The target was a nucleotidyltransferase domain-containing protein from an Omnitrophica bacterium, possibly represented by just one domain.

Target sequence: MVKTKPQLRAIVKRLVAQLEEKSIFVQKLILFGSYVTGKAEEYSDMDIAVISDSFRGKGILKRQELLGEALYSLGEPIEALGYTVSEYRNIKPASFLSEIISSGKVIYSKN

The site centered on the target's strand from K105 to S109 and the loop residues G104 and N111 at either end. Around it lay K28 on another strand, a helix carrying K5, L8 and R9, and the stretch from Y88 to S103. The binder was a nanobody of 113 residues, numbered sequentially along the chain rather than by an antibody scheme.

Starting nanobody: DVQLQASGGGSVQAGGSLRLSCVASQNDLINYLVGWYRQVPGSQRERVALIDGDFTNYAGSVEGRFTISRDNAKNSIYLQMNNLKPEDSAVYYCRANYFDDYWGQGTQVTVSS

A model of the two together, with the target as the first chain:
Amino acid sequence: MVKTKPQLRAIVKRLVAQLEEKSIFVQKLILFGSYVTGKAEEYSDMDIAVISDSFRGKGILKRQELLGEALYSLGEPIEALGYTVSEYRNIKPASFLSEIISSGKVIYSKN
Amino acid sequence: DVQLQASGGGSVQAGGSLRLSCVASQNDLINYLVGWYRQVPGSQRERVALIDGDFTNYAGSVEGRFTISRDNAKNSIYLQMNNLKPEDSAVYYCRANYFDDYWGQGTQVTVSS
């Protein structure tokens, strides 16, 4: 079943806590993909963009490693992508991040 | 729930200026990603400008001419549009997004040459 808003809030709280244990301090989480287009089905992965300055200086493989370690204990089918704040602030036209921002839902914002 | 009321559109000659306003029903949009989008008939809405906390982002076609801002005391989001061109003609929509996605009803901007 597609997650309800209270379920999403609980997942977000746990996800942020797990990322912080790995010294990844989250500025923003953006939900995208089937969960926001309304095409999510039972067992669909939640696609989440993680915006964090903690990814600065880290390549894609290292970001994926850190995200995977944090996601391991959540028990939720999440696919995460890591972006720096600089990448978020300098959105390139026609980029995947541009698509995420255009259609996605912010589910966490620090402040 | 957030309700967004867009206004400030109209007809203007090329080179002119307009200021769009979007009034939100909720006082605290600090966690919301807010922005302006525009759409011509038959096309998808395109991003014009975003504001998120202390930073702003603009589509290349409007950079240097448009300025997005917000006034928390008035629950308002603005788009100052200077040096308008006929290709800026569209319906302009404000958007606020946090868990739920809220769109204003749109305001028409028409720029004649």
């Amino acid at each position: 079943m597609v997650k309800t808003k209270p379920q999403l809030r609980a997942i977000v709280k746990r996800l942020v806590a797990q990322l912080e244990e790995k010294s990844i301090f989250v500025q923003k989480l953006i939900l995208f993909g089937s969960y926001v287009t309304g095409k999510a089905e039972e067992y669909s992965d939640m696609d989440i963009a993680v915006i964090s300055d903690s990814f600065r200086g880290k390549g894609i493989l290292k970001r994926q490693e850190l995200l995977g370690e944090a996601l391991y204990s959540l028990g939720e089918p999440i696919e995460a992508l890591g972006y720096t704040v600089s990448e978020y602030r300098n959105i390139k036209p026609a980029s995947f991040l541009s698509e995420i921002i255009s259609s996605g839902k912010v589910i966490y914002s620090k402040n | 729930d957030v309700q967004l009321q867009a206004s400030g559109g109209g007809s203007v000659q090329a080179g002119g200026s307009l200021r769009l306003s979007c009034v939100a029903s909720q006082n605290d949009l600090i966690n919301y990603l807010v922005g302006w989008y525009r759409q011509v008939p038959g096309s998808q809405r395109e991003r014009v400008a975003l504001i998120d906390g202390d930073f702003t982002n603009y589509a290349g076609s409007v950079e240097g001419r448009f300025t997005i801002s917000r006034d928390n005391a008035k629950n308002s989001i603005y788009l100052q549009m200077n040096n308008l061109k006929p290709e800026d003609s569209a319906v302009y929509y404000c958007r606020a997004n946090y868990f739920d996605d809220y769109w204003g009803q749109g305001t028409q901007v028409t720029v004649s040459s």

At the outset, the nanobody's CDR3 lay against the target strand and reached the helix, CDR2 met the target's K28, Y88, R89 and I91, and CDR1 touched its V106 and N111. All structures and binding effects here were predictions from scoring modelled interfaces, not measurements. Each design made one swap in the running best, initially this starting nanobody, and was compared with it.

## Design 1: N31→G

The swap N31→G in CDR1 left predicted affinity about the same. The asparagine had only brushed the target's V106, S109 and N111, and glycine kept a faint contact with S109. There was apparently little to lose, and the starting nanobody remained the running best.

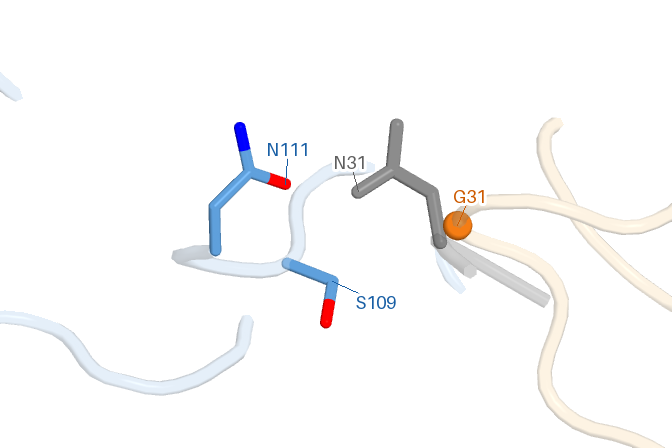
The N31→G swap beside target S109 and N111, with the old side chain gray, the new one orange and target residues blue. Only one of the repeated predictions is pictured each time, with dashes for its possible hydrogen bonds; only those that persist from model to model count as bonds in the text.

## Design 2: Y98→F

In CDR3, Y98→F was computed to be roughly neutral. Tyrosine had rested against the target's V106, I107 and Y108, while phenylalanine kept V106 and Y108. The two differ only by a hydroxyl, which therefore seemed dispensable. Y98 stayed.

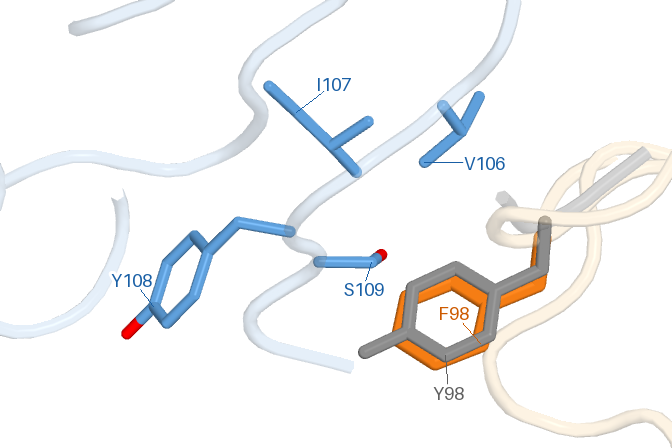
Y98→F with target V106, I107, Y108 and S109.

## Design 3: D101→N

Predicted affinity rose with D101→N in CDR3. The aspartate had made no lasting target contact, whereas asparagine hydrogen-bonded to the backbone of target G104. An amide can donate a hydrogen bond to a backbone carbonyl, which a charged carboxylate cannot, and this plausibly explained the gain.

Elsewhere, the nanobody's N31 gained a backbone hydrogen bond with target S109, and its R95 and N97 settled against target S102 and V106, respectively, although its Y98 lost touch with target Y108. This design became the running best.

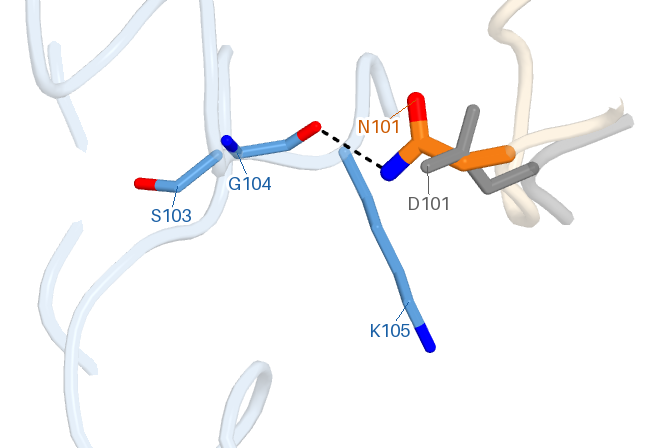
D101→N with target S103, G104 and K105.

## Design 4: N31→R

With N31→R in CDR1, the design was inferior by the score. In the running best, N31 hydrogen-bonded to target N111 and had the backbone bond with S109, but arginine only grazed both. The nanobody's D100 also lost a salt bridge to target K105, and its N101 lost the bond to target G104. Since glycine had been tolerated, albeit in the starting nanobody, arginine's bulk or charge may have been the problem. N31 was retained.

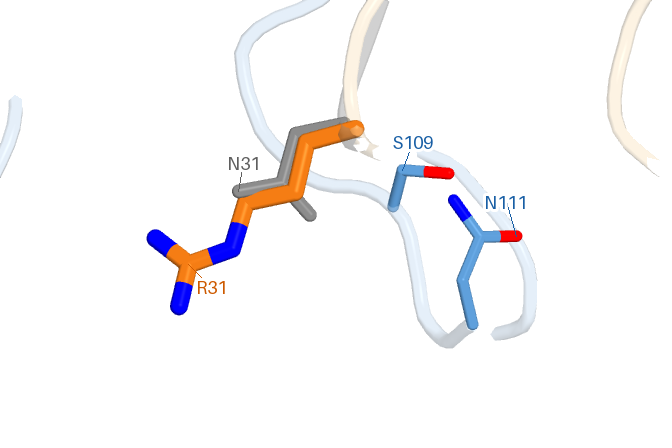
N31→R with target S109 and N111.

## Design 5: Y98→L

Predicted affinity fell sharply with Y98→L in CDR3. Tyrosine had been lying against target V106, but the leucine variant could not be placed reliably on the target, so its contacts were unknown. Given that phenylalanine had served, a flat aromatic ring may have mattered more than hydrophobicity alone. The swap was dropped.

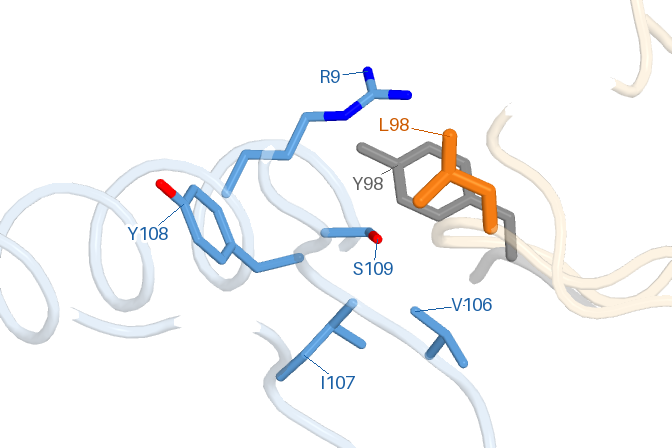
Y98→L with target R9, V106, I107, Y108 and S109.

## Design 6: N57→F

The CDR2 swap N57→F was computed to be unfavorable. Asparagine had hydrogen-bonded to the backbone of target R89, and phenylalanine replaced that bond with packing against Y88, R89 and I91. Meanwhile, the nanobody's F55 lost contact with target Y88, and its N31 lost both hydrogen bonds. The new ring may have crowded its neighbor while leaving a backbone group without a partner. N57 stayed.

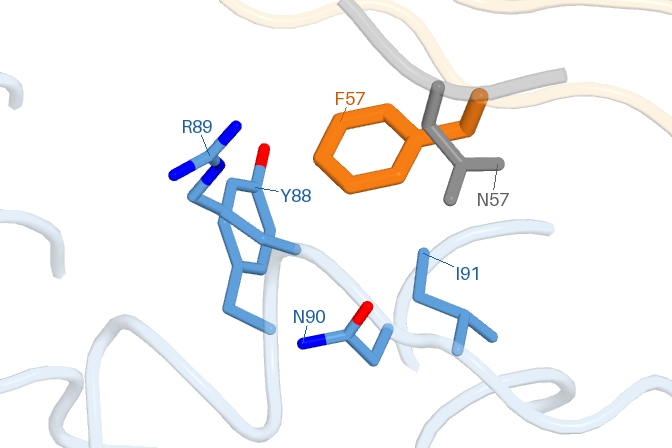
N57→F with target Y88, R89, N90 and I91.

## Design 7: F55→N

Predicted affinity was lower after F55→N in CDR2. Phenylalanine had leaned on the target's Y88 and R89. Asparagine still touched R89 and hydrogen-bonded to it, but no longer reached Y88. The nanobody's N31, D100 and N101 also lost polar links to target S109, K105 and G104, respectively. A new hydrogen bond seemingly could not replace the broad surface of a ring, and F55 was kept.

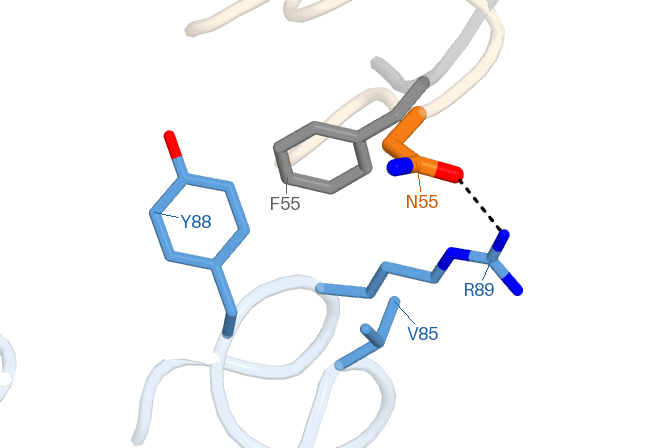
F55→N with target V85, Y88 and R89.

## Design 8: D52→R

D52→R in CDR2 made the design far inferior by the score. Aspartate had formed a salt bridge with target K28 and a hydrogen bond with target Y88. No dependable binding arrangement emerged for the arginine variant. A long, positive side chain facing a lysine would likely trade attraction for repulsion and crowding. The running best kept D52.

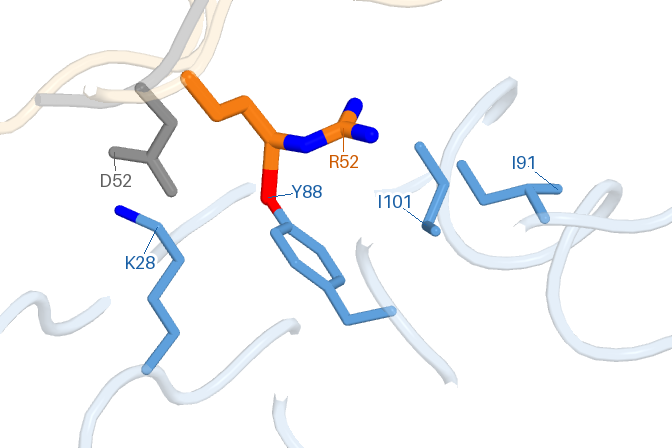
D52→R with target K28, Y88, I91 and I101.

## Design 9: Y98→A

For Y98→A in CDR3, predicted affinity was much lower. Alanine removed the ring that had covered target V106, and the modelled placement became uncertain. Together with the phenylalanine and leucine results, this suggested a need for an aromatic residue. The V106 contact alone hardly explained so large an effect, so the ring may also have supported the loop's shape. Y98 remained.

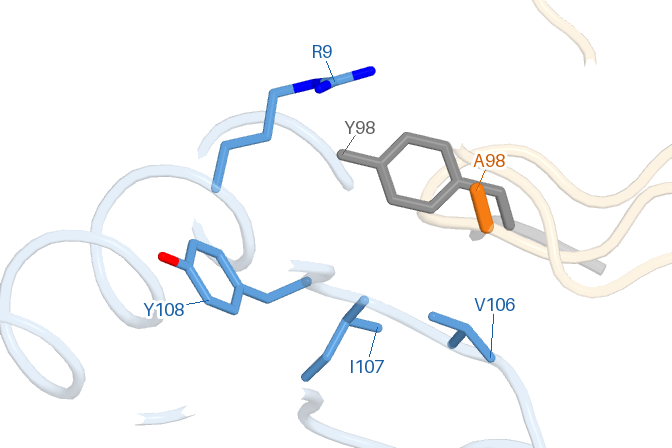
Y98→A with target R9, V106, I107 and Y108.

## Design 10: F99→V

The CDR3 swap F99→V was computed to be strongly unfavorable. Phenylalanine had nestled among the target's K5, L8, R9 and I107, while its backbone hydrogen-bonded to that of V106. With valine, the model found no convincing way to seat the nanobody. The short, branched side chain probably could not fill the space between helix and strand, and the swap was discarded.

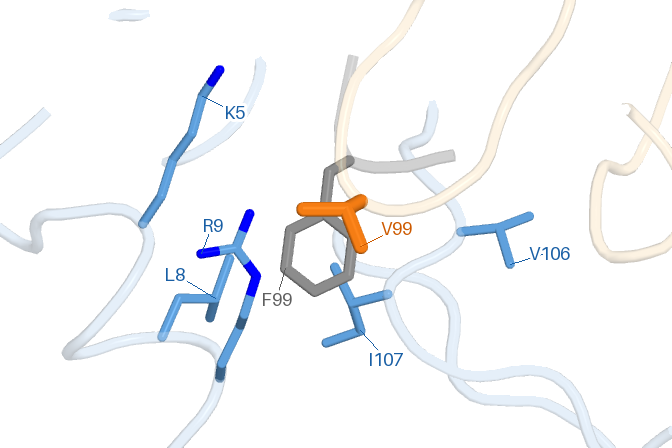
F99→V with target K5, L8, R9, V106 and I107.

## Design 11: I30→A

Predicted affinity hardly moved with I30→A in CDR1. Isoleucine had only skimmed target N111, and alanine made no consistent contact. A hydrophobic side chain beside a polar loop residue probably contributed little. The running best was unchanged.

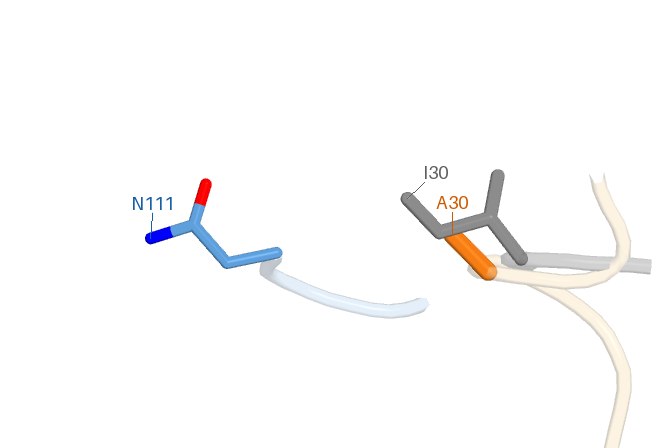
I30→A with target N111.

## Design 12: F99→W

With F99→W in CDR3, the design was superior by the score. Tryptophan preserved the contacts with target K5, L8, R9 and I107 and the backbone pairing with V106. It also reached V12 and added a hydrogen bond to the backbone of I107. The larger indole, with its NH donor, appeared to fill this pocket more completely, consistent with the loss seen for valine. This design, carrying N101 and W99, became the running best.

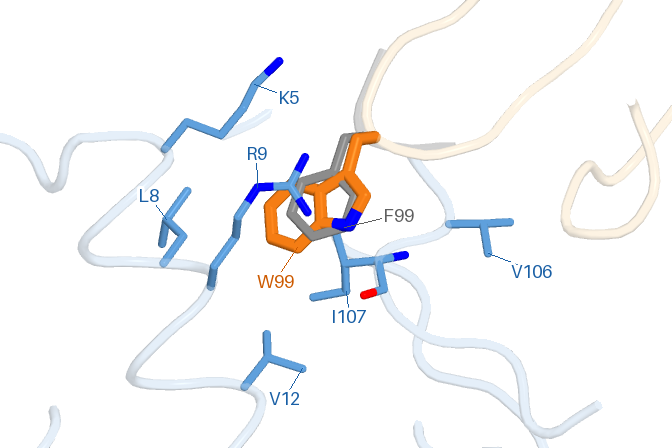
F99→W with target K5, L8, R9, V12, V106 and I107.

## Design 13: D100→N

D100→N in CDR3 was computed to make little difference. Aspartate had formed salt bridges with the target's K5 and K105, which asparagine touched only lightly. Such bridges may be worth little when exposed, because water competes for the charges. D100 was retained.

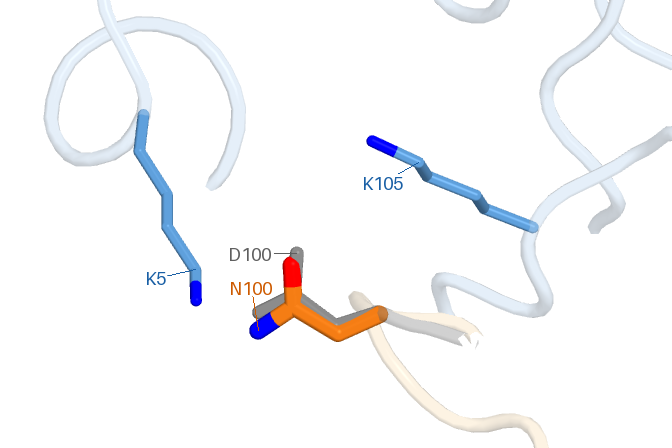
D100→N with target K5 and K105.

## Design 14: V34→L

Predicted affinity was higher with V34→L in CDR1. Neither valine nor leucine made persistent contact with the target, so the contacts did not explain the gain. Altered packing within the nanobody was one untested possibility. L34 joined W99 and N101 in the running best.

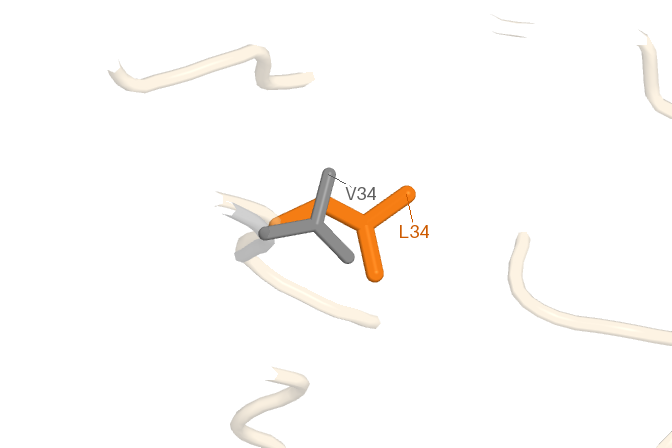
V34→L, with no target residue near enough to be drawn.

## Design 15: R95→E

After R95→E in CDR3, the design was about level by the score. Arginine had hydrogen-bonded to the backbone of target I101, S102 and G104 and rested against S102, whereas glutamate held no regular contact. However, the nanobody's framework residue R47 gained hydrogen bonds to target S102 and the backbone of target S98, which may have compensated. R95 stayed.

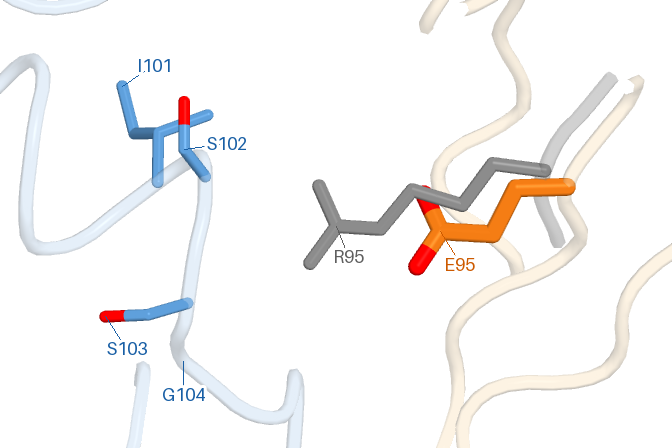
R95→E with target I101, S102, S103 and G104.

## Design 16: I30→R

The CDR1 swap I30→R left predicted affinity essentially unchanged. Isoleucine had sat against target N111 in this running best, and arginine only brushed it. As with alanine, the result suggested a permissive position at the rim of the interface. I30 was kept.

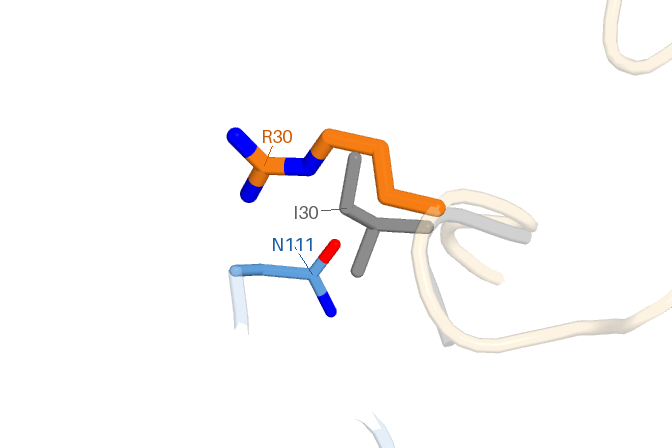
I30→R with target N111.

## The final design

The best design overall was design 14, combining D101→N, F99→W and V34→L. Its predicted affinity was far higher than that of the starting nanobody, and its interface was modelled with confidence.

Final nanobody: DVQLQASGGGSVQAGGSLRLSCVASQNDLINYLLGWYRQVPGSQRERVALIDGDFTNYAGSVEGRFTISRDNAKNSIYLQMNNLKPEDSAVYYCRANYWDNYWGQGTQVTVSS

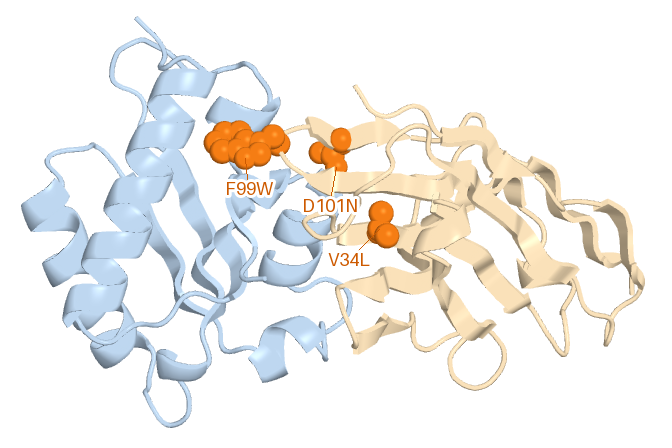
The final complex, with the target pale blue, the nanobody pale orange and the side chains that differ from the start as orange spheres.

## What this target wants

In CDR3, the predictions favored a large aromatic residue at nanobody position 99, best of all tryptophan, between the target's helix and strand. They also favored tyrosine or phenylalanine at 98 against target V106, and asparagine at 101 to bond with the backbone of target G104.

In CDR2, they favored aspartate at 52 facing target K28 and Y88, an aromatic ring at 55 against target Y88 and R89, and a small hydrogen-bonding side chain at 57 for the target's R89 backbone. Leucine at nanobody position 34 was also preferred, for no evident reason at the interface.

Nanobody positions 30, 95 and 100 tolerated the swaps tried, and 31 tolerated glycine. The predictions argued most strongly against valine at 99, leucine or alanine at 98 and arginine at 52, and also against arginine at 31, asparagine at 55 and phenylalanine at 57.